# A minibinder for a Branchiostoma DUF985 protein

The starting design is an 82-residue minibinder that rests its strands and loops against a DUF985 domain-containing protein from Branchiostoma. All structures and binding effects here are computed, not measured.

Target sequence: MVISAGMYVAAIVTAERMDRNIVKTMNKSGFHQLVELYNMQKHPEGGWFKESFRSSVHFQTTEDIKDGTESAAATVCYYLLPEDVLSTWRRLTSDEIWLHQDGGCLKIHMIDANGVYSTAVLGSTLEHREAKYEVLVPAGVWGAAEVMYGGEFTLISCVVAPGRHGKLLNSKL

Starting binder: MADSGLLASFDVEIDGKTYRADLIRFTGRRPRYQLFLVDLDEGGLEAFEIESEDPDKEYTKQSEKRAEAERLLDRLLAELAR

Predicted structure:
Amino acid sequence: MVISAGMYVAAIVTAERMDRNIVKTMNKSGFHQLVELYNMQKHPEGGWFKESFRSSVHFQTTEDIKDGTESAAATVCYYLLPEDVLSTWRRLTSDEIWLHQDGGCLKIHMIDANGVYSTAVLGSTLEHREAKYEVLVPAGVWGAAEVMYGGEFTLISCVVAPGRHGKLLNSKL
Amino acid sequence: MADSGLLASFDVEIDGKTYRADLIRFTGRRPRYQLFLVDLDEGGLEAFEIESEDPDKEYTKQSEKRAEAERLLDRLLAELAR
């Protein structure tokens, strides 16, 4: 069998590309790579975050008028939760939409204003049939989250509308 | 393996006030428990992290879940009364 020079060169290039990808993967875990690449900060409620968008569209809620402040229409953060870390309970005055981006599924625990407990699975429906790629945590609902067993981390985008600016109803449990 | 989510929920009276006691199991890498007391009159919530003596125990019956939740609540109330 005769191998042309072109086939030989292509095989060498392919092997070098694969080798480089393997070394890159072995150098850092996916969690640590995301923290570094996005320059994420430790979140006081657990996990790591980076604000990625803040709307320049502003308005005033009733509370803003009372306080002499204004609200952005929406904010978005990347939020990264490693295994074995609870994203502790929090309750916002804004709606919060959790969007799955990467990693394992996240179990979201919710307690509404009437004390009714519910859960949702955030993640790939292809990996868990009950999983959804987006979950709404409405204003006034307590939310907490954990990476489901078997996952190393979960990366999400959190959309908050009106935008996050420190108006937490209660963050301590 | 072990259940996750709401393990038990029941009403309890503490010092003349009625609460909803919810025992919630978190099952990340290792099980953790929280007991919530929901003030049914005023709508407030308090959460207490509680260690289980047998964190890997599987619960297949509602009566077992209820009994564990009641035991943990009794232990918590005894600790808080100190």

Binder Leu6, Ile24 and Phe36 cover a patch formed by target Trp89, Ile111 and Tyr117, while the binder loop from Phe26 to Arg29 runs past target Glu146 and Asp84. Mutations are always in the binder, and residues numbered above 82 are the target's. Each variant is compared with the working design, the best so far, and its mutations carry forward only where stated.

## Around target Trp89 and Glu146

With p.Phe26His, predicted affinity decreases. Phe26 lies against target Leu86, Trp89, His109 and Glu146, whereas the variant cannot be placed reliably. Histidine may be too small and polar to replace the phenyl ring.

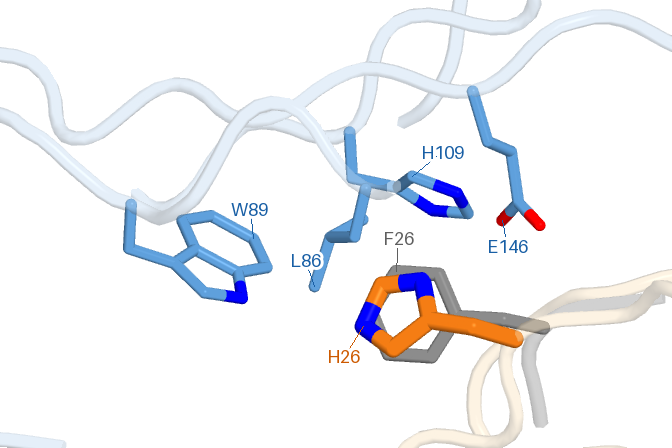
The p.Phe26His site, with the old side chain gray, the new one orange, and target Leu86, Trp89, His109 and Glu146 blue. Each close-up shows one of several predicted models, with close polar atoms joined by dashes; the discussion ignores those that don't recur across predictions.

The combination of p.Leu6Glu, p.Phe26Met and p.Arg32Tyr comes out behind in the prediction. Met26 keeps target His109 and Glu146 but gives up Leu86 and Trp89. Glu6 still meets target Tyr117, and position 32 stays marginal. Lost ring coverage is a plausible cause, though the mutations are not separated.

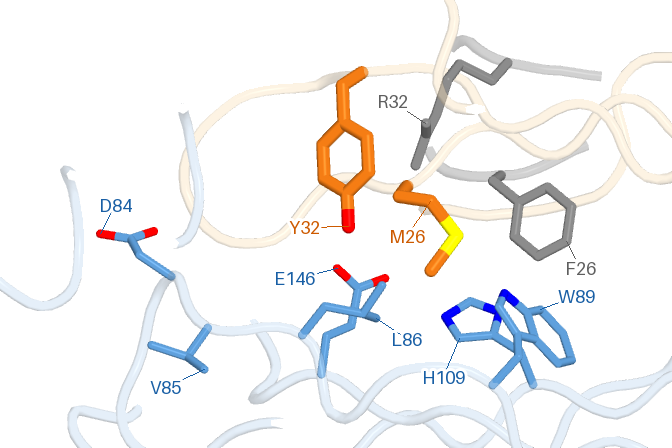
Mutations p.Phe26Met and p.Arg32Tyr near target Leu86, Trp89, His109 and Glu146.

Alone, p.Gln34Gly is inferior by the score. Gln34 hydrogen-bonds to target Trp89, which glycine hardly reaches. Binder Phe26 picks up target Ala144, apparently too little to offset the missing bond.

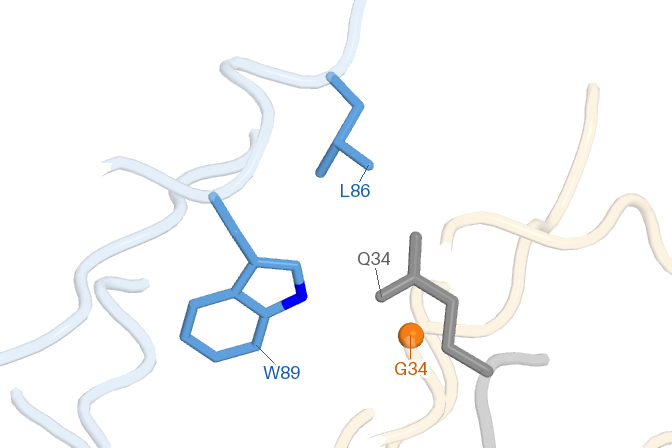
Mutation p.Gln34Gly beside target Leu86 and Trp89.

Pairing p.Asp22Arg with p.Phe26Ile decreases predicted affinity. Arg22 gains a hydrogen bond to the backbone of target Gly115, but Ile26 retains only Leu86 among the ring's partners. A short, branched side chain probably cannot span this site.

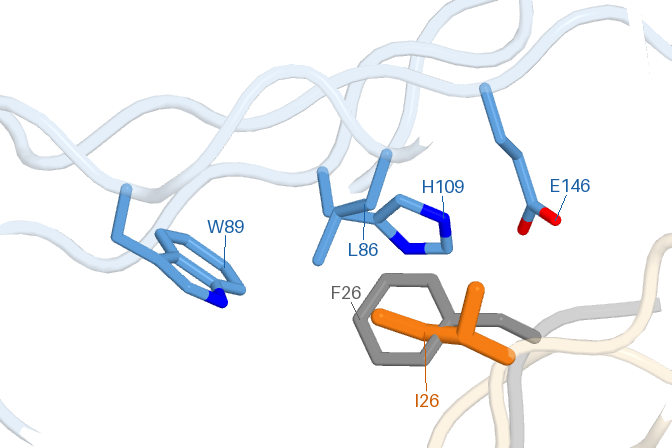
Mutation p.Phe26Ile among target Leu86, Trp89, His109 and Glu146.

The p.Ile24Glu variant falls far behind in the prediction. Ile24 sits against target Trp89 and Tyr117, and with glutamate no dependable pose emerges. The likely cost is burying a charge against aromatic rings.

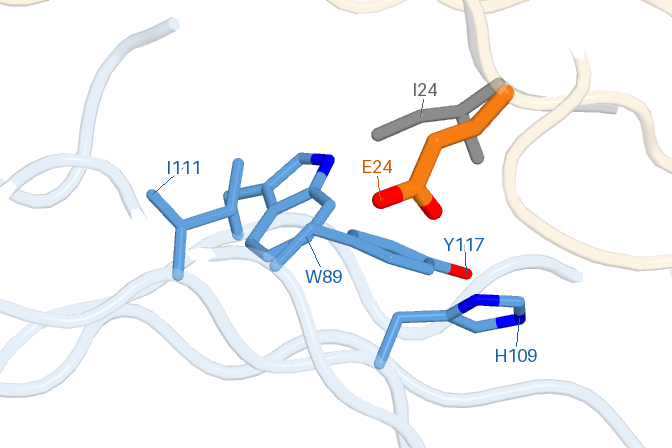
Mutation p.Ile24Glu, overlaid on the earlier pose, with target Trp89, His109, Ile111 and Tyr117.

Together, p.Leu6Phe and p.Phe36His are computed to be strongly unfavorable. In the working design, Leu6 contacts target Tyr117 and Phe36 covers Trp89 and Ile111; the variant's placement is uncertain. A polar ring may suit this patch poorly, but added bulk at position 6 could also contribute.

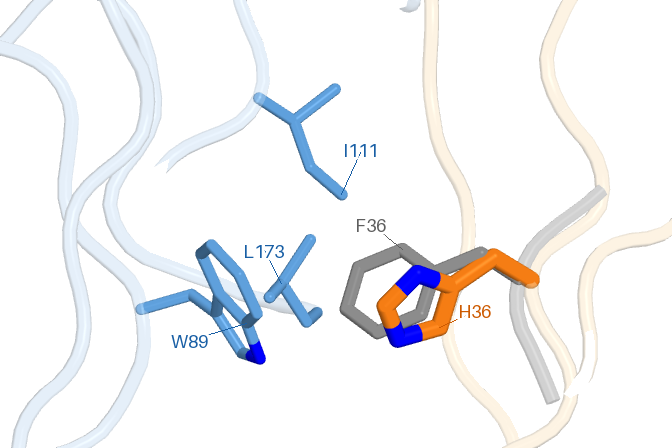
Mutation p.Phe36His, overlaid on the earlier pose, with target Trp89, Ile111 and Leu173.

Predicted affinity is essentially unchanged by p.Thr27Ile. The pose shifts, yet the hydrogen bond to target Glu146 survives. That bond uses the binder's backbone, which may explain why the side chain can change.

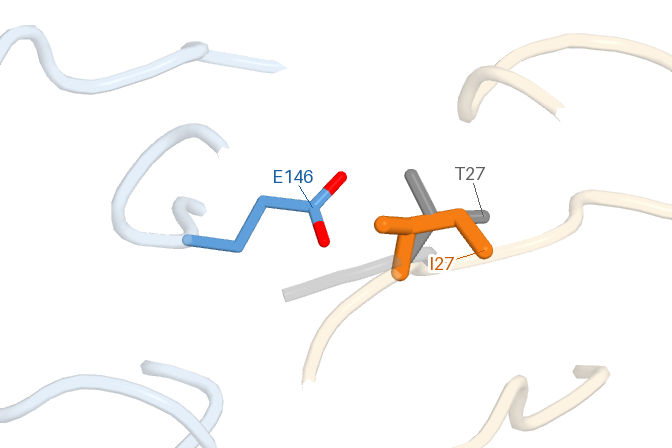
Mutation p.Thr27Ile by target Glu146, with the old binder overlaid on the new pose.

## The charged flanks at target Arg91 and Asp84

With p.Leu45Glu, predicted affinity increases greatly, and this variant becomes the working design. Leu45 lies on target Ile111 and Trp142, whereas Glu45 only grazes Arg91, Trp142 and Asn170. Binder Leu40 and Ala47 gain contact with target Asn114 and Trp142 respectively, while Phe26 loses Trp89. Glutamate's own contacts do not explain the gain, which may reflect a resettling of the interface.

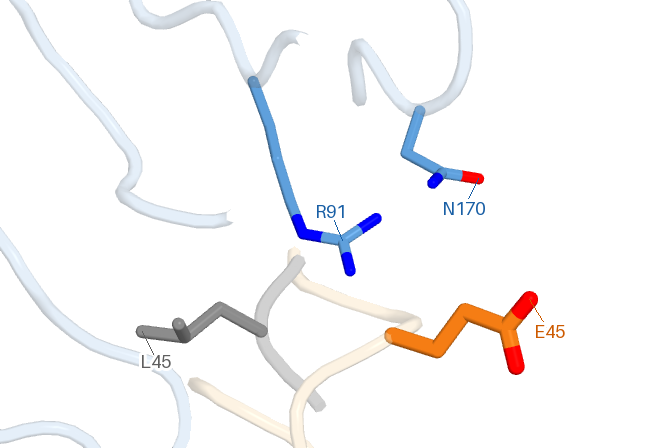
Mutation p.Leu45Glu near target Arg91 and Asn170, with the old binder overlaid on the new pose.

The variant carrying p.Phe26Val and p.Arg29Asp is far inferior by the score. It has no trustworthy pose, so only the old contacts offer clues. Valine probably cannot fill the Phe26 site, and aspartate may be repelled by target Glu83 and Asp84, with which Arg29 forms salt bridges.

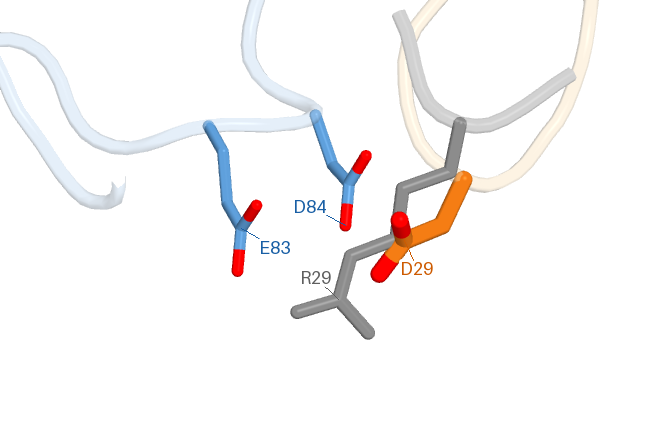
Mutation p.Arg29Asp beside target Glu83 and Asp84.

Combining p.Glu45Lys, p.Ala47Pro and p.Glu49Gln leaves the prediction about level. Lys45 has no lasting partner, Pro47 keeps target Trp142, and Gln49 loses the hydrogen bond to target Trp89, which binder Phe26 touches again. A negative charge at position 45 seems dispensable in this combination.

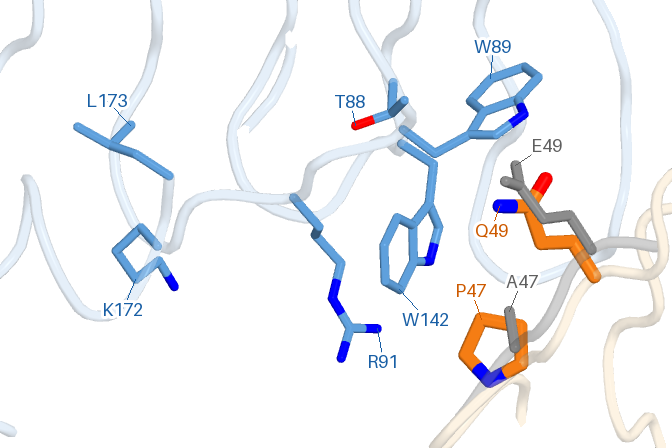
Mutations p.Glu49Gln and p.Ala47Pro near target Trp89, Arg91, Trp142 and Leu173.

The pair p.Gly28Ser and p.Glu49Val comes out ahead in the prediction, and both join the working design. Ser28 makes a backbone hydrogen bond to target Glu146, which Gly28 by now only skims. Val49 trades a hydrogen bond to target Trp89 for nonpolar packing. Binder Glu45 also gains a salt bridge to target Arg91, while Arg29 loses its backbone bond to Asp84. Either mutation could be responsible.

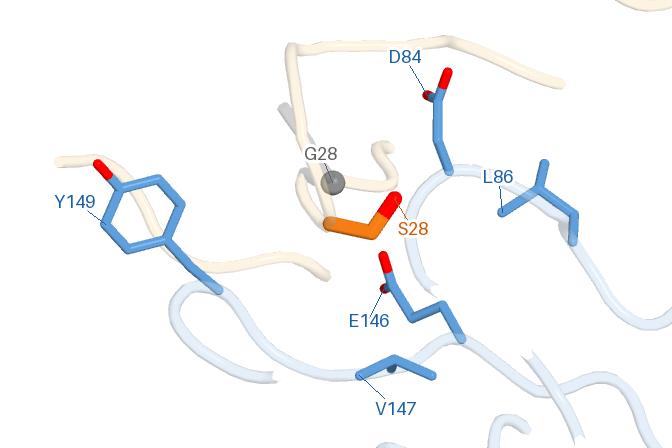
Mutation p.Gly28Ser among target Asp84, Leu86, Glu146, Val147 and Tyr149.

Predicted affinity decreases sharply with p.Arg29Tyr and p.Phe36Tyr. Tyr29 lies along target Glu83 and Asp84, and Tyr36 keeps Trp89, Ile111 and Trp142 while adding a hydrogen bond to Trp142. These contacts do not account for the loss, although burying a hydroxyl can cost more than its bond returns.

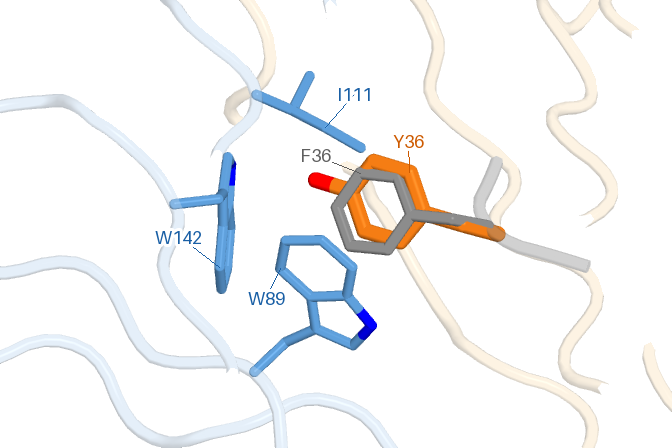
Mutation p.Phe36Tyr against target Trp89, Ile111 and Trp142.

The reversion p.Glu45Leu is computed to be neutral, so Glu45 stays. A backbone hydrogen bond replaces the salt bridge to target Arg91. Packing gains elsewhere, including binder Phe36 on target Leu173, may compensate, though Val49 leaves Trp89. Glutamate's earlier advantage apparently depends on the surrounding sequence.

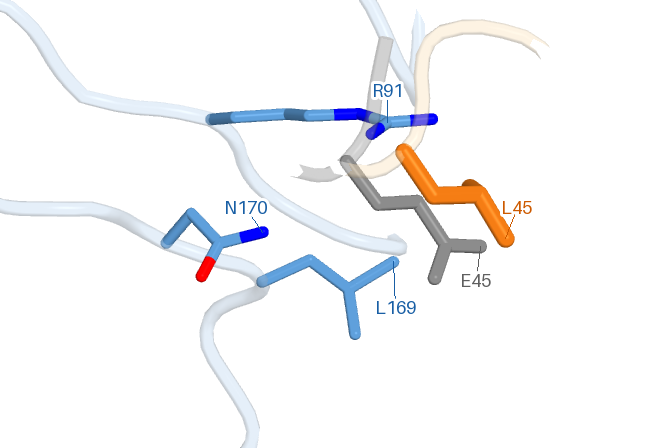
Mutation p.Glu45Leu near target Arg91, Leu169 and Asn170.

## The binder's sheet and adjoining loops

A variant with p.Arg25Leu, p.Phe36Tyr and p.Phe48Met comes out far behind in the prediction. Its binding mode is unresolved. Beforehand, Arg25 is peripheral, Phe48 contacts target Leu173, and Phe36 covers Trp89, Ile111 and Trp142. Tyr36 again accompanies a large loss, which casts suspicion on the hydroxyl without isolating it.

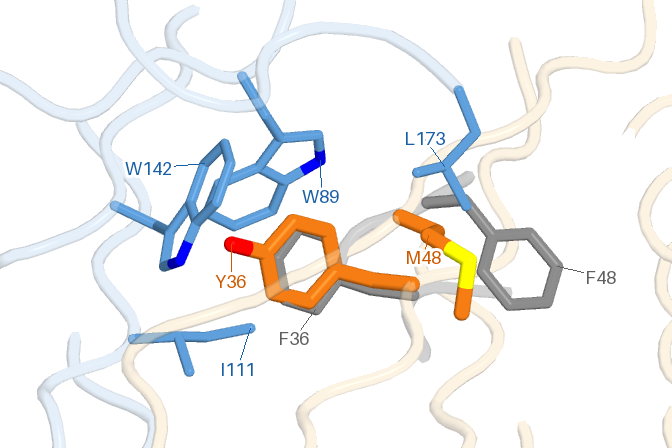
Mutations p.Phe36Tyr and p.Phe48Met, overlaid on the earlier pose, with target Trp89, Ile111, Trp142 and Leu173.

The set p.Gly5Gln, p.Ser28Leu and p.Gln34Val is computed to be highly unfavorable. Gln5 finds no stable partner, Leu28 exchanges the bond to target Glu146 for contact with Asp84, and Val34 touches Trp89 without hydrogen bonding. Binder Ser4 also loses its backbone bond to target Lys107. The new packing seems a poor substitute for these polar links.

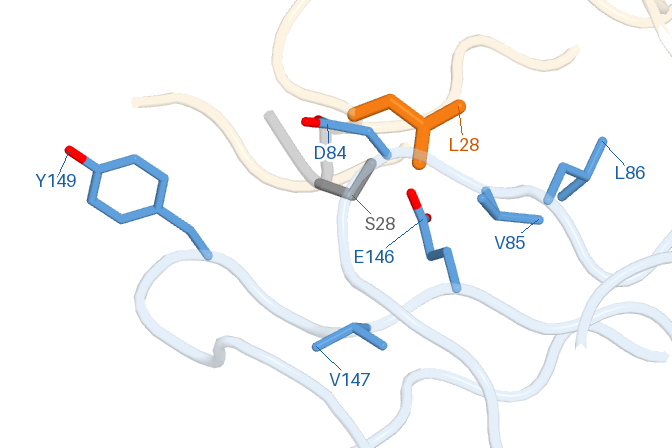
Mutation p.Ser28Leu among target Asp84, Leu86, Glu146 and Tyr149.

Introducing p.Leu6Phe, p.Arg32His and p.Leu40Phe decreases predicted affinity. Phe6 stays on target Tyr117, His32 lets go of Leu86, and Phe40 meets Ile111, Ala113 and Gly115 instead of Asn114. The lost Leu86 contact or either larger side chain might be responsible.

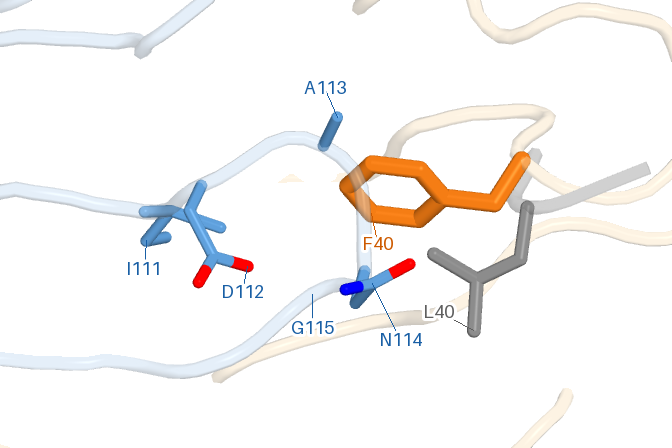
Mutation p.Leu40Phe along target Ile111 to Gly115.

The variant with p.Asp22Asn, p.Val38Ile and p.Lys65Arg is superior by the score and becomes the working design. Asn22 hydrogen-bonds to the backbone of target Gly115, which Asp22 only brushes. Binder Arg20 gains a bond to the backbone of target Asn114 and contact with Gly115, while Arg32 leaves Leu86. Ile38 makes glancing contacts, and Arg65 none that persist. An amide can donate a hydrogen bond where a carboxylate cannot, making Asn22 a plausible but unproven cause.

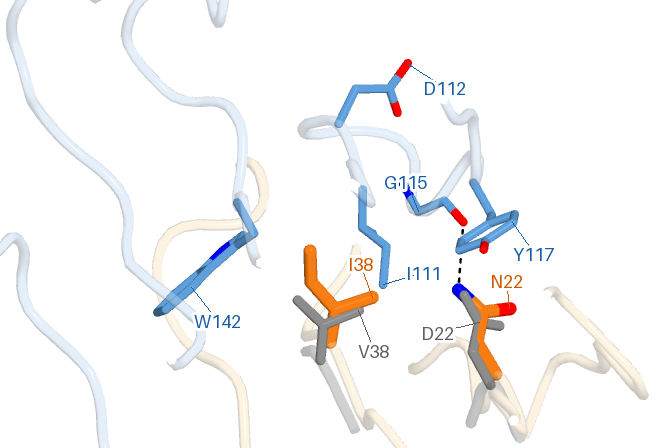
Mutations p.Asp22Asn and p.Val38Ile near target Ile111, Gly115, Tyr117 and Trp142.

With p.Leu6Met and p.Glu45Ala, predicted affinity holds about steady. Met6 keeps target Tyr117, while Ala45 scarcely reaches Arg91, where Glu45 rests. Binder Arg32 regains target Leu86 and Asn22 loses its Gly115 bond, so small changes may cancel.

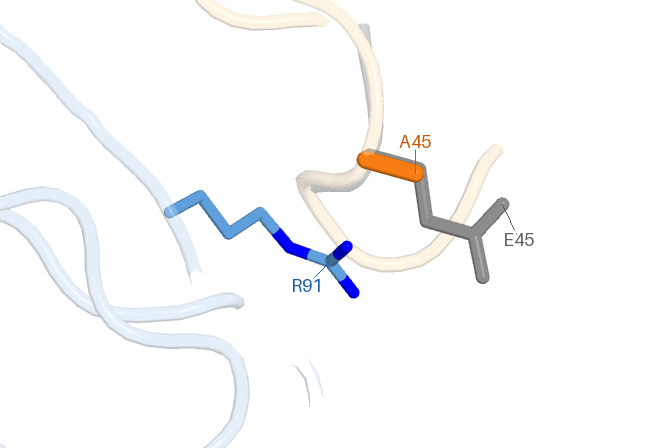
Mutation p.Glu45Ala beside target Arg91.

## The interface as a whole

The best design carries p.Asp22Asn, p.Gly28Ser, p.Val38Ile, p.Leu45Glu, p.Glu49Val and p.Lys65Arg. It comes out far ahead of the start in the prediction, and its interface is modelled with confidence.

Final binder: MADSGLLASFDVEIDGKTYRANLIRFTSRRPRYQLFLIDLDEGGEEAFVIESEDPDKEYTKQSERRAEAERLLDRLLAELAR

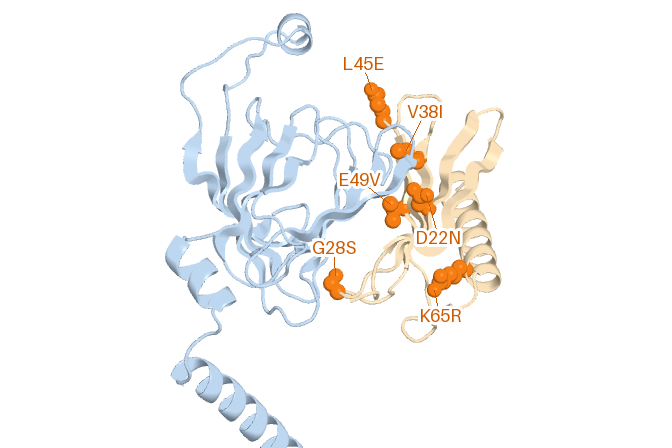
The final complex, with the target pale blue, the binder pale orange and side chains that differ from the start as orange spheres.

The predictions favor a nonpolar center on the binder: Ile24 against target Trp89 and Tyr117, Phe26 across Leu86, Trp89, His109 and Glu146, and Phe36 over Trp89, Ile111 and Trp142. Beside it, they favor Gln34, which hydrogen-bonds to target Trp89. Single mutations support positions 24, 26 and 34, whereas the case for Phe36 rests on combinations.

Around the rim, the favored designs use small polar residues, Ser28 at target Glu146 and Asn22 at the Gly115 backbone, along with nonpolar Val49, which ends up on target Leu173. None of these is tested alone. Position 27 accepts threonine or isoleucine, and position 45 tolerates varied side chains in later designs despite the large predicted gain when glutamate first arrives.

The predictions argue against a negative charge at position 24, smaller or more polar residues at 26, and removal of the amide at 34. Less directly, they disfavor polar rings at 36, a bulky nonpolar residue at 28, and an acid at 29 facing target Glu83 and Asp84.